# Designing a minibinder against CbpM

The target is the chaperone modulator CbpM from Pseudomonadota.

Target sequence: MNESIDEPHAYRAEAHYEVTIEHVCLACGTDEQTIEVLVHEGVLDVAGHRPQDWRFDAAALARARRAVRLMRELHVNAAGVALALDLMDE

Starting binder sequence: MSEENETPEERKERIRRNLEMQFRNLDILYQIANRFIKRAEERGDEAVVERLARRREAVRRQIKVTLLALIRVAEQ

Every structure and binding outcome here comes from computed models of the interface, not from measurement.

## Tyr30→Glu

The starting binder is the first template, the design against which a step is compared. Its Tyr30, in helix 1, only grazes target Leu83. Is Tyr30→Glu predicted to favour or disfavour binding?

It favours binding, and the variant becomes the template. Glu30 grazes Leu83 just as lightly, so the contacts do not explain the gain.

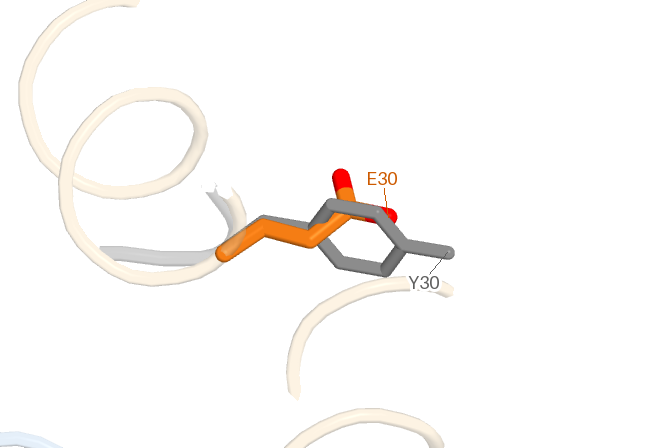
Tyr30→Glu, with no target residue near enough to draw; close-ups show old side chains in gray, new ones in orange and target residues in blue. Each close-up shows one of several predicted models, with close polar atoms joined by dashes; the text goes by what most predictions agree on, which may be fewer bonds.

## Ile32→Met

Binder Ile32, in helix 1, rests against target Leu87. Does Ile32→Met leave predicted binding intact?

Yes, essentially untouched, and the template stays. Met32 also meets Leu87, though binder Arg51 loses its salt bridge to target Glu90. Either hydrophobic side chain seems to serve here.

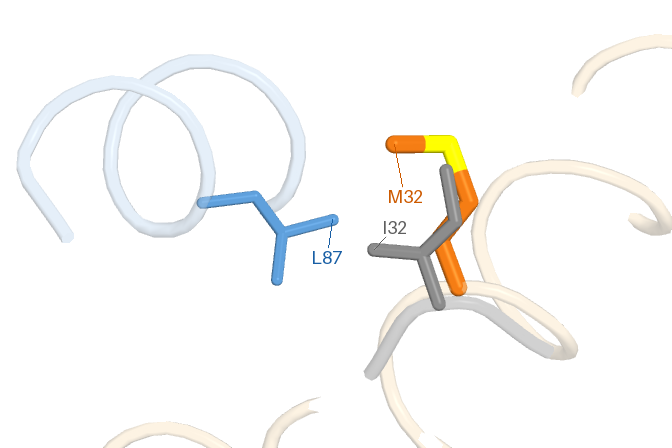
Ile32→Met beside target Leu87.

## Phe36→Trp + Ala58→Gln

Binder Phe36, in helix 1, lies against target Leu87 and Glu90, while Ala58, in helix 2, brushes target Ala79. Is this pair of replacements expected to increase affinity?

No; a large decrease is expected, and both are discarded. The variant has no reliable modelled pose. Both side chains grow, so crowding is plausible, but neither can be blamed individually.

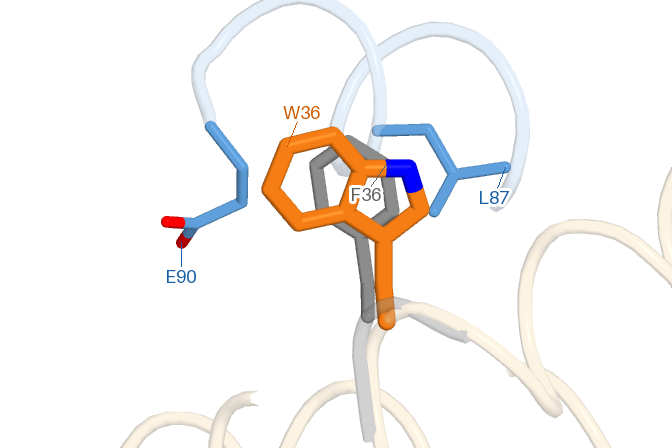
Phe36→Trp with target Leu87 and Glu90.

## Arg55→Glu + Gln62→Phe

In helix 2, binder Arg55 forms salt bridges with target Glu41 and Asp86, hydrogen-bonds to the Glu41 backbone, and leans on Ala82 and Leu83. Binder Gln62 hydrogen-bonds to target Asn77. How would you characterise the impact of these replacements on the modelled bound state?

It is strongly destabilised, so the template stands. No dependable pose emerges. Glu55 would put a negative charge between acidic residues, and the Phe62 side chain cannot make the hydrogen bond; either could account for the loss.

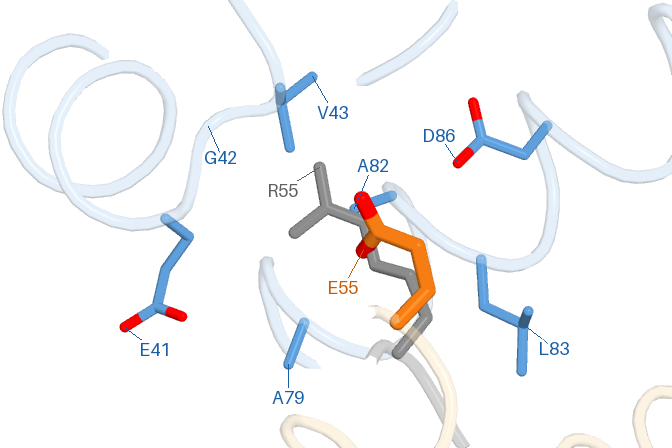
Arg55→Glu with target residues including Glu41, Ala82, Leu83 and Asp86.

## Arg51→His

Binder Arg51, in helix 2, forms salt bridges with target Asp86 and Glu90. Does Arg51→His raise predicted binding?

It doesn't; it lowers it, and Arg51 stays. His51 offers a hydrogen bond to Asp86 in place of the salt bridges. Binder Val48 also loses touch with target Glu90, while binder Ala33 gains contact with target Leu87. Shorter and mostly uncharged, histidine probably suits this acidic patch less well.

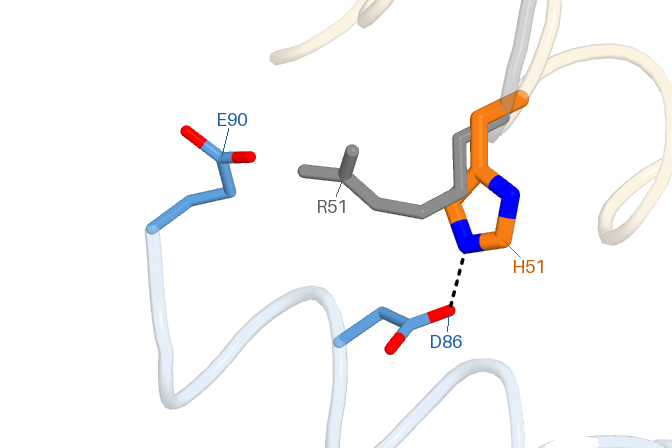
Arg51→His with target Asp86 and Glu90.

## Leu26→Gln + Arg55→Phe + Val59→Ala

Binder Leu26, in helix 1, sits against target Val76. In helix 2, Arg55 bridges target Glu41 and Asp86, and Val59 touches target Leu83. Do these replacements favour or disfavour binding in the model?

They strongly disfavour it and are dropped. The binder cannot be placed with confidence. The step makes a hydrophobic contact polar, removes a positive charge and shrinks another hydrophobic side chain, and their effects cannot be separated.

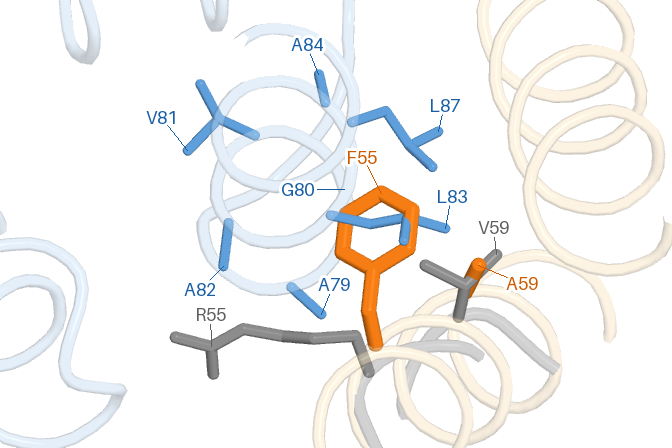
Arg55→Phe + Val59→Ala, laid onto the template's pose, with target residues including Ala79, Ala82 and Leu83.

## Arg16→Gln + Met21→Leu + Glu30→Ala

All three positions lie in binder helix 1. Arg16 has no lasting contact with the target, Met21 rests on target His75, and Glu30 skims target Leu83. Do the replacements leave predicted binding intact?

Yes, and they improve it, so all three enter the template. The contacts are much as before, with Leu21 on His75, Ala30 skimming Leu83 and Gln16 free of the target. Leucine may fit better, or alanine may steady the helix, but no replacement can be singled out.

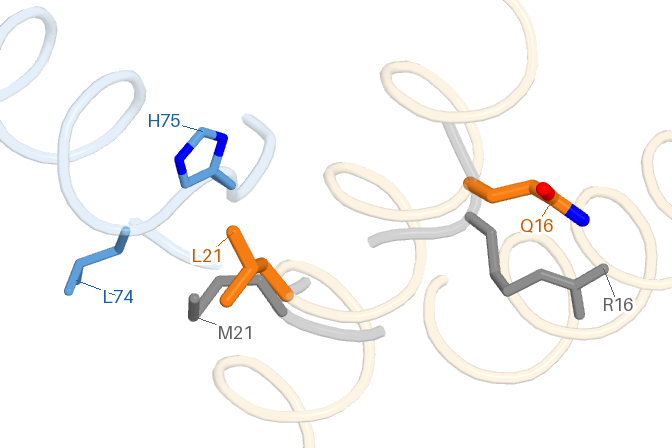
Met21→Leu + Arg16→Gln, with target Leu74 and His75.

## Leu21→Phe + Leu26→Gly + Ala33→Glu

Along binder helix 1, Leu21, Leu26 and Ala33 meet target His75, Val76 and Leu83, respectively. Is this combination expected to increase affinity?

No; a steep decrease is expected, and the template is kept. There is no trustworthy pose to inspect. Glycine removes a hydrophobic side chain and tends to loosen helices, glutamate brings charge up to a leucine, and phenylalanine adds bulk. Any of these might contribute.

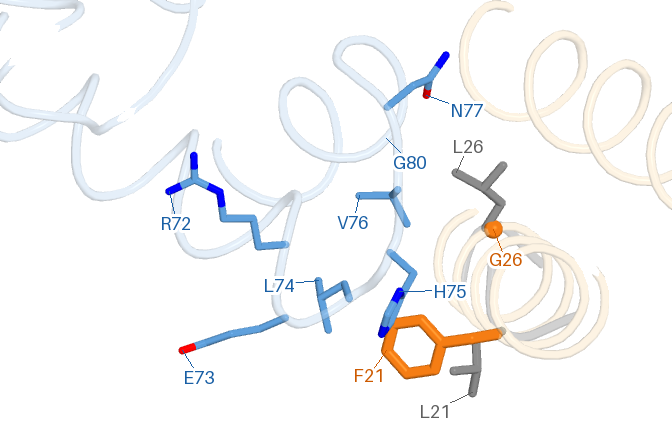
Leu21→Phe + Leu26→Gly, laid onto the template's pose, with target residues including His75, Val76 and Gly80.

## Asn18→Gln + Phe36→Asn + Arg55→Val

Binder Asn18, in helix 1, just reaches target His75. Binder Phe36 covers target Leu87 and Glu90, and Arg55 pairs with target Glu41 and Asp86. What impact do these replacements have on the predicted bound state?

It is severely destabilised, and none is retained. Again the pose is uncertain. Losing the aromatic ring or the salt bridges seems likelier to matter than lengthening a peripheral amide, though that remains an inference.

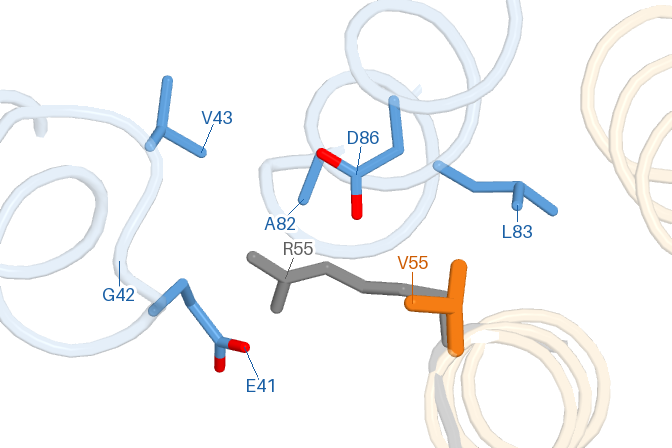
Arg55→Val, laid onto the template's pose, with target residues including Glu41, Leu83 and Asp86.

## Leu52→Val

Binder Leu52, in helix 2, presses against target Leu87. Does Leu52→Val raise modelled binding?

It doesn't; it lowers it sharply, so leucine stays. Val52 only grazes target Leu83 and Leu87. Binder Gln22, Asn25 and Arg43 also lose their respective packing on target His75, packing on Leu74 and salt bridge to Glu90, although binder Val59 gains target Ala79. Valine seems too short to fill the space, and the poorer fit may unsettle distant contacts.

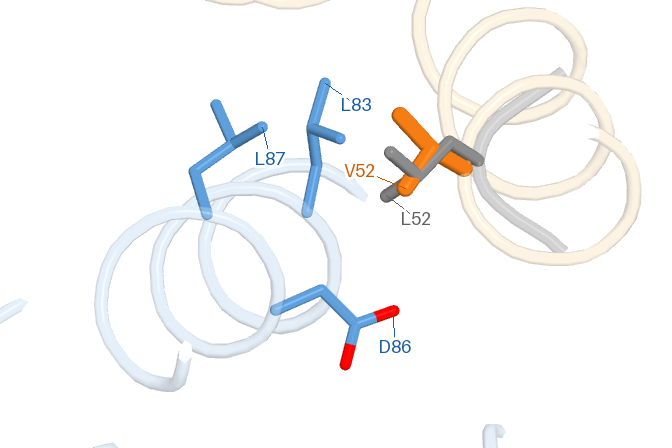
Leu52→Val with target Leu83, Asp86 and Leu87.

## Leu26→Phe + Leu52→Phe

Binder Leu26 contacts target Val76, and binder Leu52 contacts target Leu87. Is Leu26→Phe + Leu52→Phe predicted to favour or disfavour binding?

It heavily disfavours binding, and both leucines remain. Yet the contacts spread: Phe26 reaches target Val76 and Gly80, Phe52 reaches Leu83, Asp86, Leu87 and Glu90, and binder Leu29 picks up Leu83. More contact need not mean a better fit. One or both rings may be too bulky, but the contacts do not settle this.

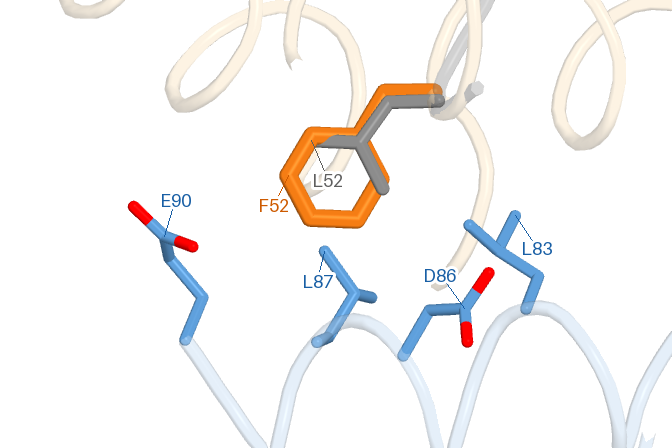
Leu52→Phe with target Leu83, Asp86, Leu87 and Glu90.

## Asp27→Asn

Binder Asp27, in helix 1, makes no consistent contact with the target. Does Asp27→Asn leave predicted binding intact?

Yes, about as it was, and the template is unchanged. Asn27 also stays clear of the target, which probably explains why the charge matters little. Elsewhere, binder Val59 gains target Ala79 and binder Asn25 stops packing against target Leu74.

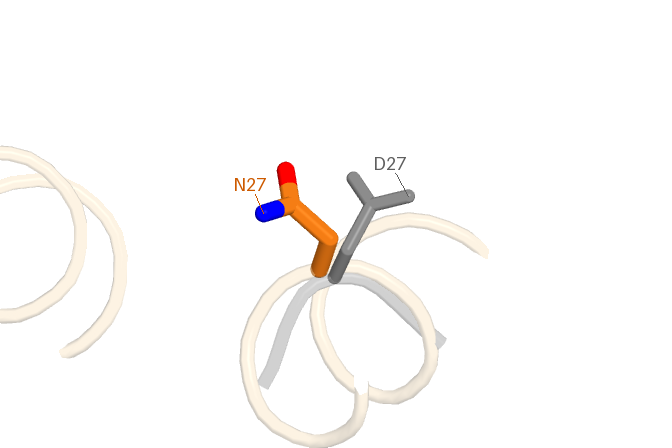
Asp27→Asn, with no target residue near enough to draw.

## Gln62→Glu

Binder Gln62, in helix 2, lies against target Asn77 and hydrogen-bonds to it. Is Gln62→Glu expected to increase affinity?

No; no real change is expected, and it is not adopted at this step. Glu62 keeps both interactions, presumably because it has a similar shape and can also accept a hydrogen bond. The shifts at binder Val59 and Asn25 from the previous step recur.

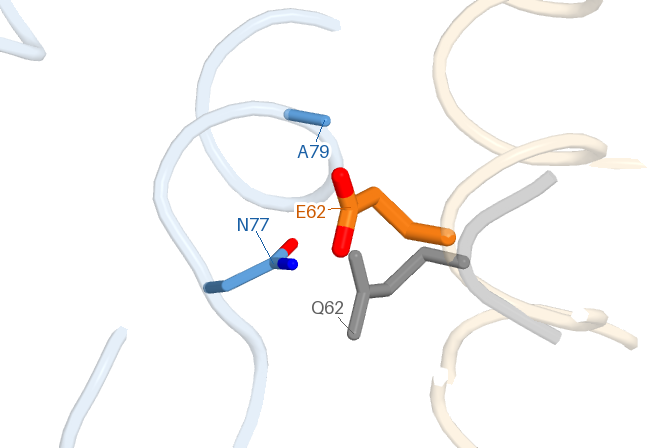
Gln62→Glu with target Asn77 and Ala79.

## Gln22→Ser + Gln62→Glu

Binder Gln22, in helix 1, rests against target His75, while binder Gln62 hydrogen-bonds to target Asn77. How would you characterise the effect of this pair on the computed bound state?

It is stabilised, and both replacements join the template. Ser22 hydrogen-bonds to the backbone of His75, and Glu62 holds on to Asn77. Since Gln62→Glu alone made little difference, serine is the likely source of the gain, perhaps because its short side chain places a hydroxyl neatly against the target's loop. A joint effect remains possible.

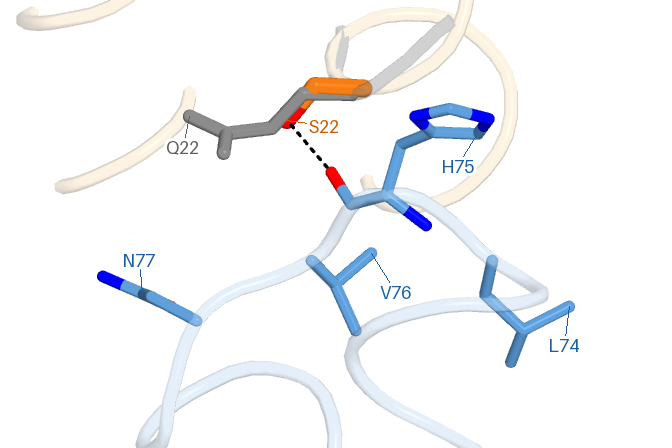
Gln22→Ser with target Leu74, His75, Val76 and Asn77.

## Glu4→Trp + Asn18→Glu + Arg51→Lys

Binder Glu4, in a loop, has no regular target contact, and Asn18 brushes target His75. In the current template, binder Arg51 only skims target Asp86 and Glu90. Do these replacements raise predicted binding?

They don't; binding is flat, and the template stays. Neither Trp4 nor Glu18 engages the target steadily, while Lys51 lies against Asp86. Lysine preserves the positive charge, which may be why it is tolerated here.

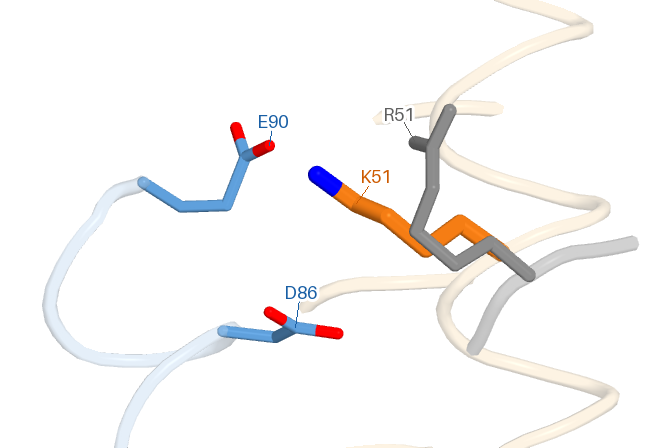
Arg51→Lys with target Asp86 and Glu90.

## Leu21→Ile

Binder Leu21 sits against target His75. Does Leu21→Ile favour or disfavour modelled binding?

It does neither, so leucine is kept. Ile21 makes the same contact, suggesting that this spot accepts either branching pattern in a hydrophobic side chain of this size.

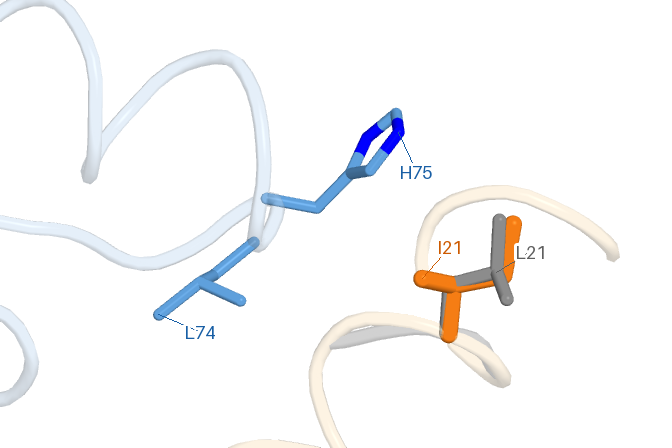
Leu21→Ile with target Leu74 and His75.

## Ile15→Arg + Ile32→Met

In binder helix 1, Ile15 has no stable contact with the target, and Ile32 leans on target Leu87. Do these replacements leave predicted binding intact?

Yes, essentially unaltered, and neither is carried forward. Arg15 remains out of contact, and Met32 now only brushes Leu87. As with Ile32→Met alone, the exact fit at position 32 appears to matter little.

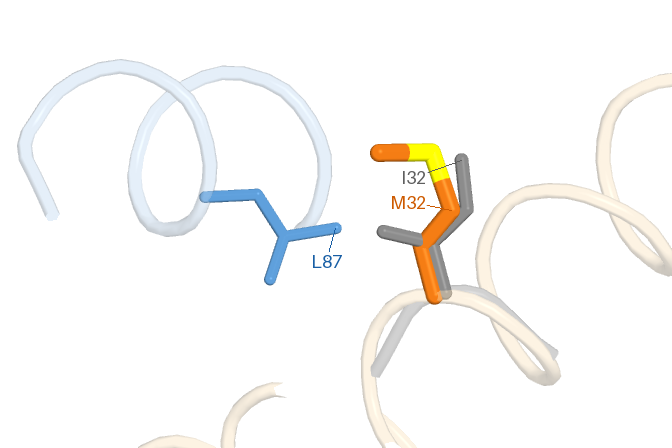
Ile32→Met beside target Leu87.

## The best design

The best design is the template made by Gln22→Ser + Gln62→Glu. It differs from the start by Arg16→Gln + Met21→Leu + Gln22→Ser + Tyr30→Ala + Gln62→Glu. It is predicted to bind far better than the starting binder, with a confidently modelled interface.

Final binder sequence: MSEENETPEERKERIQRNLELSFRNLDILAQIANRFIKRAEERGDEAVVERLARRREAVRREIKVTLLALIRVAEQ

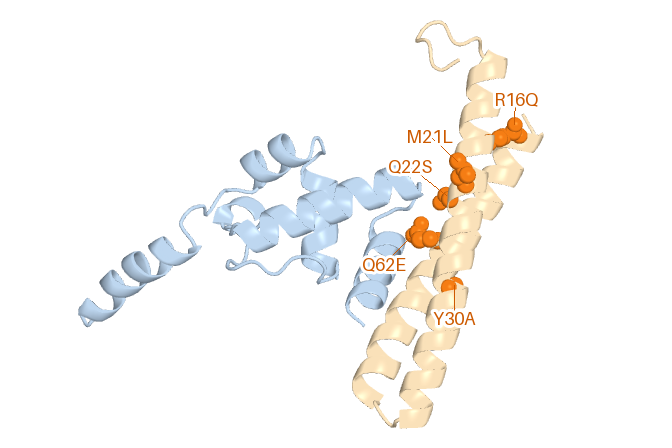
The final complex, with the target in pale blue, the binder in pale orange and side chains that differ from the start as orange spheres.

## What CbpM wants from a binder

The predictions favour a closely fitted hydrophobic surface over target Val76, Gly80, Leu83, Ala84 and Leu87, supplied by binder Leu26, Leu29, Ile32, Ala33, Phe36, Leu52 and Val59. The clearest evidence is for Leu52, where shortening to valine alone is very costly. Position 32 also accepts methionine.

Facing the target's acidic residues, they favour positive charge: binder Arg55 for Glu41 and Asp86, Arg43 for Glu90, and arginine or lysine rather than histidine at position 51. Along target Leu74 to Asn77, they favour leucine or isoleucine at binder position 21, Ser22 and Asn25 for hydrogen bonds to the backbone, and glutamate or glutamine at 62.

The models argue against resizing the core hydrophobic residues, making them polar, or removing Arg55. Every variant altering Leu26, Phe36 or Arg55 fares far worse, though each carries other replacements too, and Asn25, Leu29 and Arg43 are never varied. Binder positions that make no steady contact, such as 4, 15 and 27, appear to offer freedom but little predicted gain.